Researcher: A tyrosine on a target helix faces the antibody's light chain, with acidic residues on either side. The target is a nucleotidyltransferase domain-containing protein from Prevotella, and the binder is an antibody Fv.

Target: MEARLYGSEARGDARPDSDIDLLILVDQPTVTGKDEDAIFAPLYQLELQSGVIINPLIIPKSQWGANVSPFYINVENEGVVL

Starting design: VH: QVQLQQPGAELVKPGASVKLSCKASGYIFTNDIFNWVKQRPGQGLEWIGNVFPSDGKTNYNEKFKNKATLTVDTSSSTAYMQLSSLTSDDSAFYYCVRFGDDFSHYWGQGTLVTVSA VL: EIVMTQAAPSVPVTPGESVSISCRSSKSLVRRNGMILLNWFLQRPGQSPQLLIYRVSRRASGVPDRFSGSGSETAFTLRTSRVEAEDVGVYYCMQLGVPPHTFGSGTKLELK

A model of the two together, with the target as the first chain:
């Protein structure tokens, strides 16, 4: 499992109270609701503790880059691997 | 199985303070969040606030920030809520609720606080 | 502060009947990533509340599959099919997306 920061935080132009956008690449070929809960719940608790909204996006690693989109290009160019 | 133990009842005088306890089975997990909820008899639910066992940070509903003080003692796996300057409006059930890191919610049985002269 | 409204204070039902309970929020609960933190609880007589549904539609562990949830934005619904005696109690919705967390006023499910 790999996590990348993207959006304004990755570009370095975020305001102090900006959301944190996370791309989470999982090793599984599909993402179930149970898989989402296992990722979302700890991040939501971190959000409550930090006061900063965390927006996770979960994609199977095998699907990341299967279709090249503007979003894919932007994250590959600007994203920060954590 | 997670269990939260609260005393069943507290009888207190107006103007006094009371400290309610919520003892978790085992120990407090670092990813848990302890929440407190008020329910007047036969009425709805109000979120009071929460406390993080990991660092003691608290968040309060503005309605309760001058009424409730939330703390945690990790060595005894116990969360506390102190209610101050009690009035009849404070007579209610008070639940502790543990939010787990899997979206689980575990509720104590509640403590009935009765404020009576 | 987000106000949660349950317009029906009570719903009388006959055992075996299907029933829906509504909950509305004063503001959209949809976060930028599409996640909606809306839970449903059942408080049976003399008991503390029990989580039934989280994140709009996910059943909590041990909850019968006759319970389901749906909705988006500001309008949410809890459904229970084939009502049983153990389903009697007060149902509350709760939003957890924006502090202070807030509950609906409750809808009492009563047997006729």
């Amino acid at each position: 499992m790999e996590a990348r920061l993207y959006g304004s935080e990755a570009r370095g132009d975020a305001r102090p109270d900006s959301d944190i956008d996370l791309l989470i690449l999982v090793d599984q070929p599909t993402v179930t609701g149970k898989d989402e809960d296992a990722i979302f719940a700890p991040l939501y608790q971190l959000e409550l503790q930090s006061g900063v909204i965390i927006n996770p996006l979960i994609i199977p690693k095998s699907q990341w880059g299967a279709n090249v989109s503007p979003f894919y290009i932007n994250v590959e160019n600007e994203g920060v691997v954590l | 199985q997670v269990q939260l133990q609260q005393p069943g009842a507290e009888l207190v005088k107006p103007g006094a303070s009371v400290k309610l306890s919520c003892k978790a089975s085992g120990y407090i997990f670092t990813n848990d969040i302890f929440n407190w909820v008020k329910q007047r008899p036969g009425q709805g639910l109000e979120w009071i606030g929460n406390v993080f066992p990991s660092d003691g940070k608290t968040n309060y509903n503005e309605k309760f920030k001058n009424k409730a003080t939330l703390t945690v003692d990790t060595s005894s796996s116990t969360a506390y809520m102190q209610l101050s300057s009690l009035t009849s409006d404070d007579s209610a059930f008070y639940y502790c609720v543990r939010f787990g890191d899997d979206f689980s919610h575990y509720w104590g049985q509640g403590t009935l606080v009765t404020v009576s002269a | 502060e987000i106000v949660m409204t349950q317009a029906a204070p009570s719903v009388p039902v006959t055992p075996g009947e299907s029933v829906s309970i509504s909950c509305r929020s004063s503001k959209s609960l949809v976060r930028r990533n599409g996640m909606i933190l809306l839970n449903w609880f059942l408080q049976r007589p003399g008991q503390s509340p029990q989580l039934l549904i989280y994140r709009v539609s996910r059943r909590a562990s041990g909850v019968p599959d006759r319970f389901s949830g749906s909705g988006s934005e500001t309008a949410f619904t809890l459904r229970t099919s084939r009502v049983e005696a153990e389903d009697v109690g007060v149902y509350y919705c709760m939003q957890l997306g924006v502090p202070p967390h807030t509950f609906g006023s409750g809808t009492k499910l009563e047997l006729k």

Modeller: That tyrosine is Y44. Numbering is sequential along each chain; binder residues are marked heavy or light, and unmarked ones are the target's. All structures and binding changes here are computed predictions, not observations.

Researcher: Take heavy F52→Y + light R31→V + light H101→L. The phenylalanine rests against L48 and Q49, the arginine pairs with E47, and the histidine grazes Y44 and L48. Is the binder less sticky?

Modeller: Yes, it is predicted to be less sticky, with no reliable placement. Valine cannot keep the salt bridge, which may contribute.

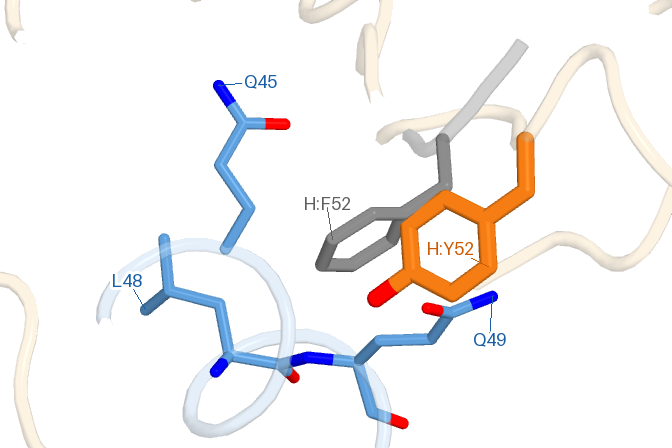
Heavy F52→Y near Q45, L48 and Q49, with the old side chain gray, the new one orange and target residues blue. Throughout, dashed lines are the polar contacts of just the one model drawn; the description keeps to bonds found in a majority of the models.

Researcher: How does binding shift with heavy S54→N + light Y54→E + light L96→D + light P99→I? The serine hydrogen-bonds to Q49, the tyrosine to D37 and the leucine's backbone to Y44; the proline has no steady partner.

Modeller: Predicted binding shifts downward, and the pose is uncertain. Added carboxylates plausibly suit this acidic surface poorly, especially beside D37.

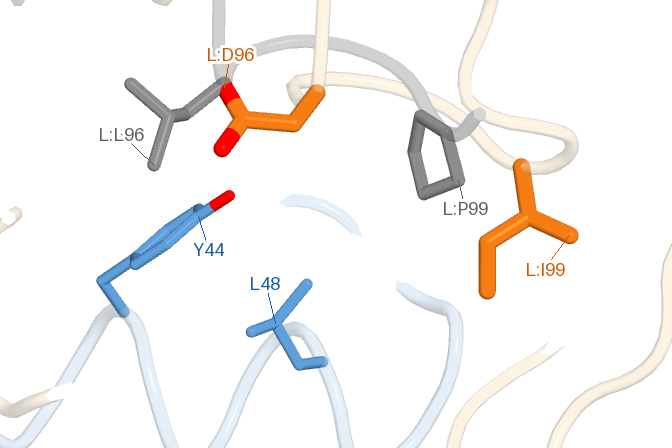
Light L96→D + light P99→I near Y44 and L48.

Researcher: Is light G34→M beneficial? This CDR-L1 glycine makes no lasting contact.

Modeller: No, it is predicted to be inconsequential. Methionine finds no partner either, and light R58 loses its hydrogen bond to the G33 backbone. We keep the starting design as the baseline.

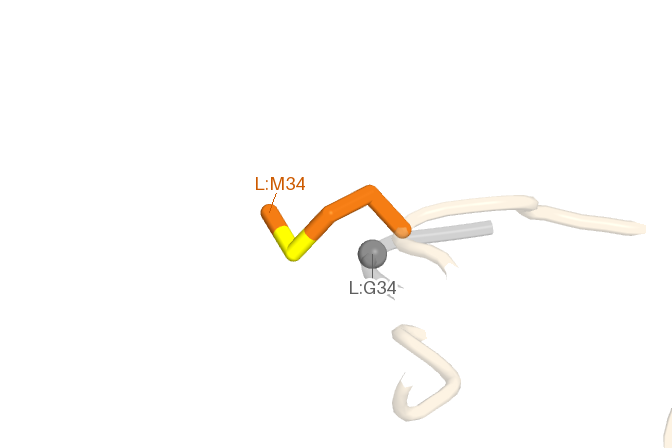
Light G34→M, with no target residue close enough to draw.

Researcher: Evaluate heavy D102→K + light R31→K + light R32→K + light R58→H. The aspartate skims A41; the arginines pair, respectively, with E47, with D19 and D21, and with E36 and D37.

Modeller: It probably underperforms the baseline, and its placement is unresolved. Lysine keeps the charge but lacks arginine's broad hydrogen-bonding group, while histidine is mostly neutral, so the salt bridges may suffer.

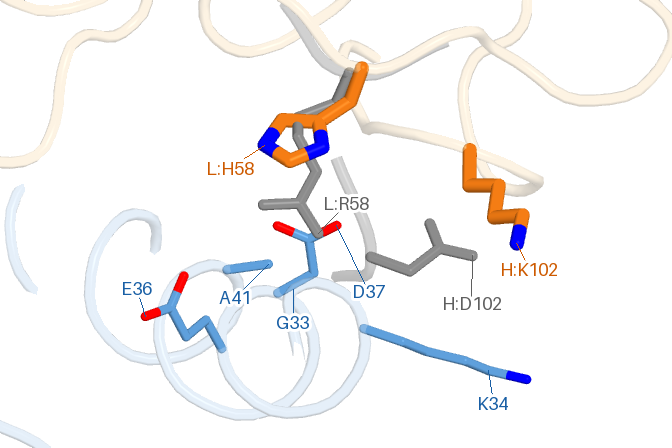
Light R58→H + heavy D102→K overlaid on the baseline pose, near E36, D37 and A41.

Researcher: Does heavy F103→R + light L37→T + light R55→N reduce stickiness? The phenylalanine covers D37, F40 and A41, the leucine meets Y44, and the arginine pairs with D37 beside F40.

Modeller: Yes, in the prediction, which settles on no pose. Polar replacements probably cover F40 and Y44 poorly, and asparagine cannot form the salt bridge.

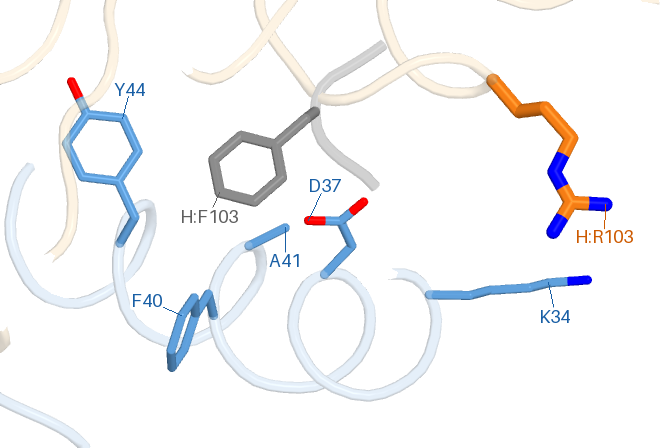
Heavy F103→R overlaid on the baseline pose, near D37, F40, A41 and Y44.

Researcher: Which way does heavy I33→K + heavy F52→L + heavy F103→M move binding? These residues lie against Q45, against L48 and Q49, and against D37, F40 and A41.

Modeller: Downward, by prediction, without a dependable pose. Lysine may disturb a nonpolar contact, or methionine may cover the helix less well than a ring.

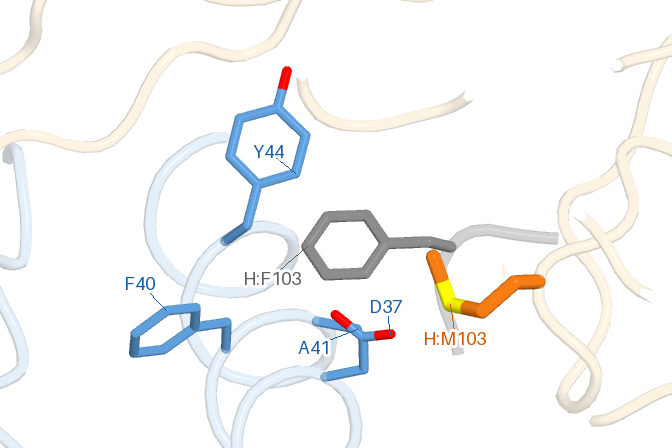
Heavy F103→M overlaid on the baseline pose, near D37, F40, A41 and Y44.

Researcher: Does heavy I33→L + heavy D101→L + heavy F103→V + light R55→D help? The isoleucine meets Q45, the aspartate brushes A41, P42 and Q45, and the other two both contact D37 and F40.

Modeller: No, it is predicted to be detrimental, and the docking is uncertain. Likely liabilities are the smaller valine and a charge reversal facing D37.

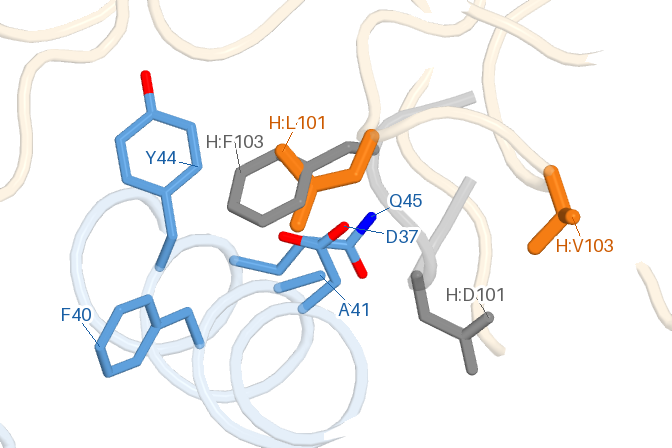
Heavy F103→V + heavy D101→L overlaid on the baseline pose, near F40, A41 and Q45.

Researcher: How does heavy D32→F + heavy S54→A + light R32→Y + light Y54→D compare? The aspartate grazes Q45, the serine bonds to Q49, the arginine to D19 and D21, and the tyrosine to D37.

Modeller: It probably falls below the baseline, with no trustworthy pose. Removing polar partners while putting an acid near D37 could explain that.

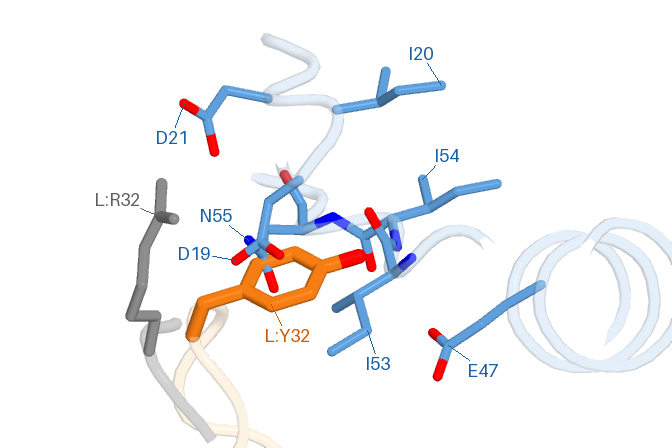
Light R32→Y overlaid on the baseline pose, near D19, D21 and E47.

Researcher: With heavy S54→N alone, replacing the hydroxyl that bonds to Q49, is the binder less sticky?

Modeller: No, it is predicted to be about equally sticky. Asparagine's amide takes over the bond, though light R58 loses its bond to G33. Either small polar residue seems to serve, and serine stays.

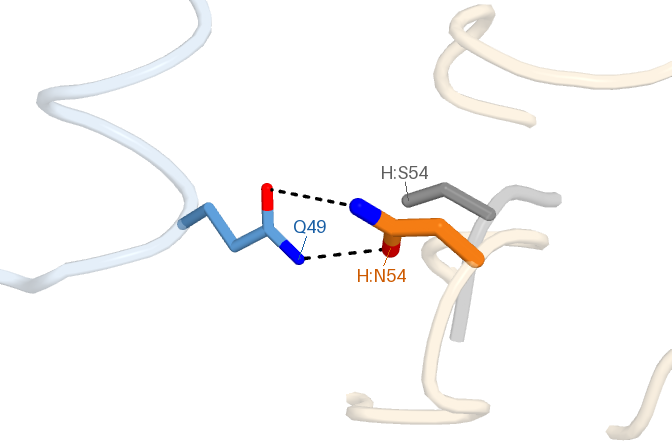
Heavy S54→N beside Q49.

Researcher: Does binding shift with heavy F52→L alone? That CDR-H2 ring sits against L48 and Q49.

Modeller: It shifts upward in the prediction, making this the baseline. Leucine keeps only Q49, while light N33 gains a hydrogen bond to the P56 backbone. Perhaps the antibody settles differently; the local contacts don't explain the gain. The earlier loss involving this leucine probably came from the accompanying substitutions.

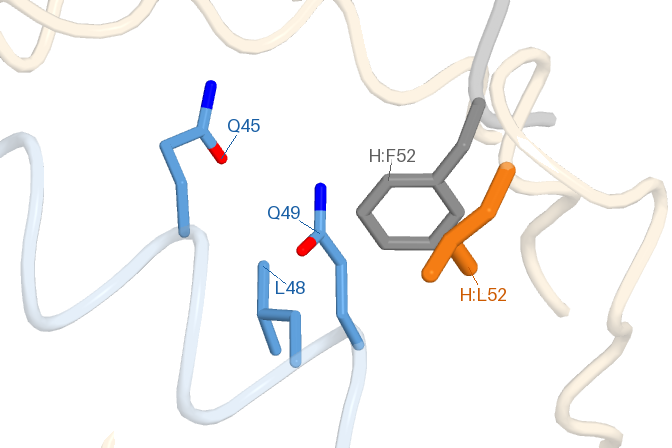
Heavy F52→L near Q45, L48 and Q49.

Researcher: Is light R31→H + light R32→S + light Y54→S + light G97→S an advantage? The arginines pair with E47 and with D19 and D21, the tyrosine bonds to D37, and the glycine skims E47.

Modeller: No, it is predicted to be strongly detrimental, with no clear pose. These shorter replacements probably abandon acidic partners at both ends of the site.

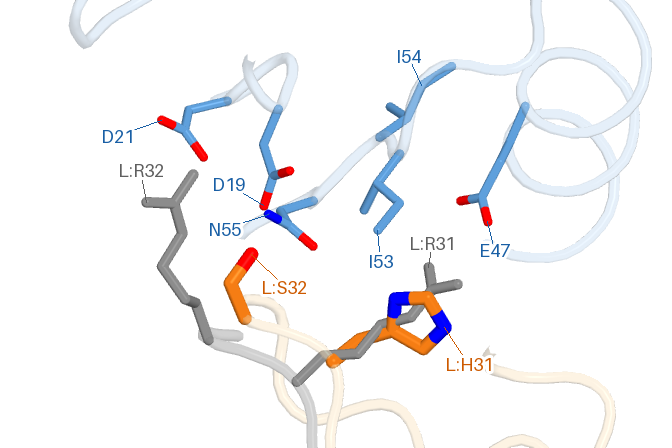
Light R31→H + light R32→S overlaid on the baseline pose, near D19, D21 and E47.

Researcher: Assess heavy I33→H + heavy G100→H + light Y54→R + light G97→K. The isoleucine meets Q45 and L48, the heavy glycine's backbone bonds to Q45, the tyrosine bonds to D37, and the light glycine brushes E47.

Modeller: It probably underperforms the baseline by far, and its placement is unreliable. Replacing glycines may crowd the interface or strain the loops, whatever the added positive charge offers.

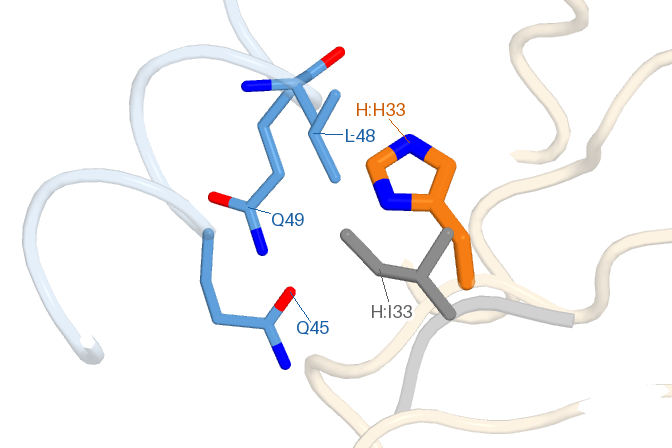
Heavy I33→H overlaid on the baseline pose, near Q45, L48 and Q49.

Researcher: Does light R31→F + light N33→K + light G34→M lower stickiness? The arginine pairs with E47, the asparagine contacts N55 and bonds to the P56 backbone, and the glycine is unengaged.

Modeller: No, it is predicted to be stickier and becomes the baseline. Phenylalanine rests on I53 and bonds through its backbone to N55, while lysine pairs with D21. Methionine nestles among E36, F40, L57 and I58, its backbone bonding to that of P56. Light R32 gives up D19, and heavy G100 loses Q45. Since methionine made no difference alone earlier, its new surroundings may reposition CDR-L1 along the target's strand.

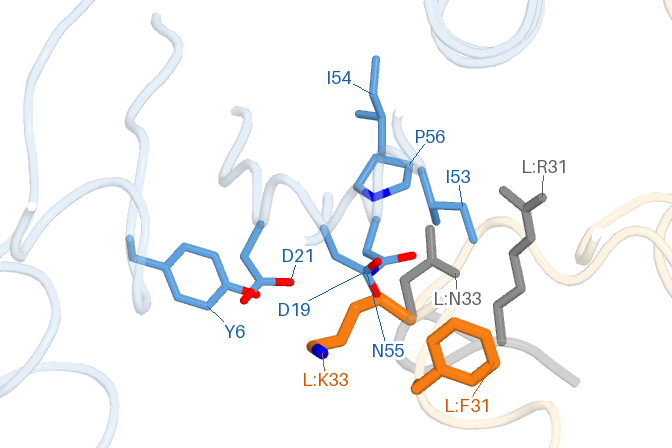
Light N33→K + light R31→F near D21, I53, N55 and P56.

Researcher: What shift follows heavy N59→G + light Y54→E + light L96→A + light G97→E? The asparagine bonds to the L48 backbone, the tyrosine to D37 and the leucine's backbone to Y44; the glycine grazes E47 and I53.

Modeller: A large predicted shift downward. Alanine keeps the backbone bond, but heavy G59 and light E54 lose their partners, and CDR-L1 loses bonds to I54 and N55. Light E97 lies near E47, so repulsion may add to the cost.

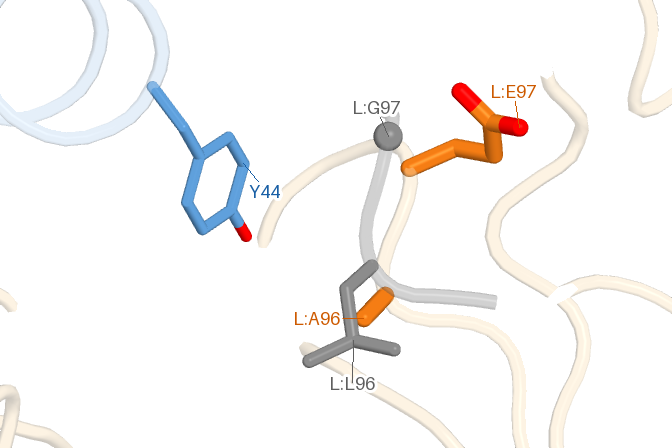
Light L96→A + light G97→E near Y44.

Researcher: Is heavy N59→R + heavy F99→Y + light L96→Q + light V98→L beneficial? The asparagine bonds to the L48 backbone and the leucine's backbone to Y44; the others currently lack steady contacts.

Modeller: Yes, it is predicted to be, and it becomes the baseline. Arginine keeps the L48 bond. Glutamine keeps the backbone bond, adds a side-chain bond and lies against Y44. The new tyrosine brushes Y44, Q45 and L48, and the new leucine I53. Heavy F103 reaches Y44 and heavy G100 regains Q45, though some L48 contacts go. Fuller enclosure of Y44 may explain the gain, but no substitution is isolated.

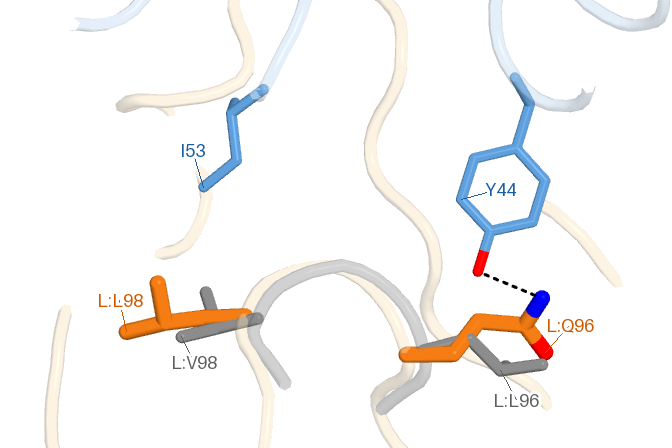
Light L96→Q + light V98→L near Y44 and I53.

Researcher: Evaluate heavy L52→V + heavy D101→E + light Y54→W + light L98→Y. These respectively touch Q49, touch Q45, bond to D37 and graze I53.

Modeller: It probably falls far short of the baseline. Valine and tryptophan keep their contacts, but glutamate only skims the helix and tyrosine finds no partner. Bonds from heavy S54 to Q49, light F31 to N55 and light K33 to D21 disappear, suggesting a wider misfit.

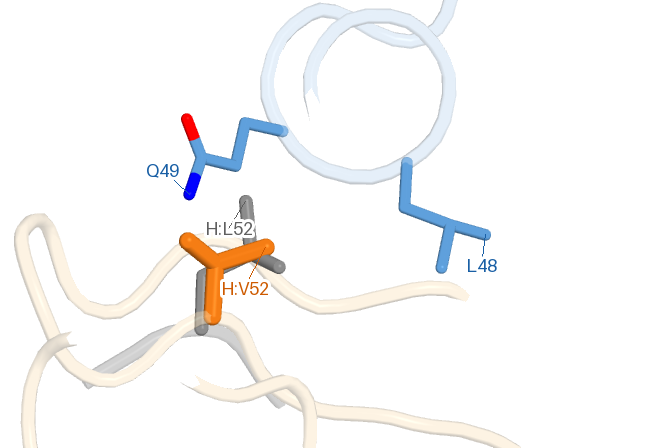
Heavy L52→V near L48 and Q49.

Researcher: Does light K33→D make it less sticky? The lysine pairs with D21 and leans on N55.

Modeller: Yes, less sticky by prediction. Aspartate puts a negative charge beside D21, probably turning attraction into repulsion. Light M34 also loses its backbone bond to P56, and heavy S54 its bond to Q49. Lysine stays.

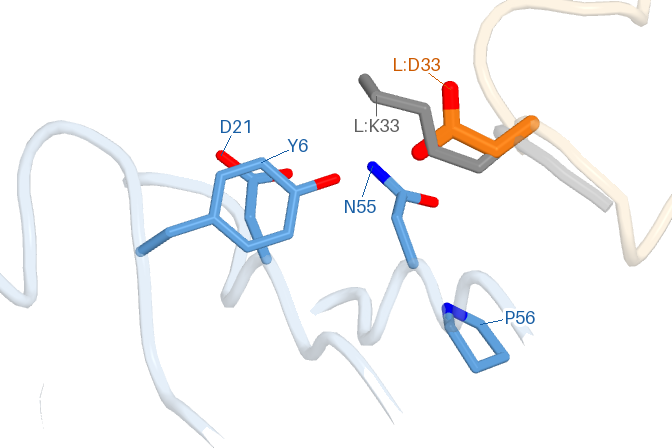
Light K33→D near Y6, D21, N55 and P56.

Researcher: Which design is best overall, and what does this target want?

Modeller: The best carries heavy F52→L + heavy N59→R + heavy F99→Y + light R31→F + light N33→K + light G34→M + light L96→Q + light V98→L. It has a confident modelled interface and far better predicted binding than the start.

Final design: VH: QVQLQQPGAELVKPGASVKLSCKASGYIFTNDIFNWVKQRPGQGLEWIGNVLPSDGKTRYNEKFKNKATLTVDTSSSTAYMQLSSLTSDDSAFYYCVRYGDDFSHYWGQGTLVTVSA VL: EIVMTQAAPSVPVTPGESVSISCRSSKSLVFRKMMILLNWFLQRPGQSPQLLIYRVSRRASGVPDRFSGSGSETAFTLRTSRVEAEDVGVYYCMQQGLPPHTFGSGTKLELK

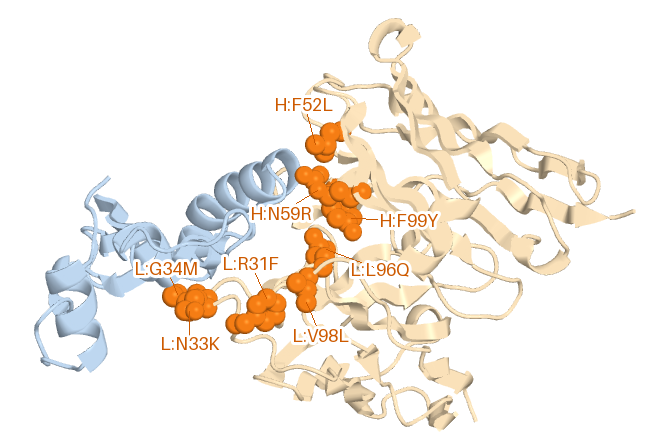
The final complex, target pale blue and binder pale orange, with side chains that differ from the start as orange spheres.

Modeller: The predictions favor positive side chains facing the acids: light K33 at D21, light R32 now at E47, and light R55 and R58 around E36 and D37, where light Y54 adds a hydrogen bond. They favor nonpolar cover for F40 and Y44 from heavy F103 and light M34, M35 and L37, with light Q96 bonding to Y44. CDR-L1 backbone bonds hold the strand from I54 to P56. Further along the helix, they favor leucine at heavy 52, a small polar residue at heavy 54 for Q49, and bonds from heavy R59 to L48 and heavy G100 to Q45.

Avoid an acid at light 33. On weaker evidence from combined substitutions, also avoid acids near D37 or E47, replacing light Y54 or heavy F103, and bulky residues at heavy 100 or light 97.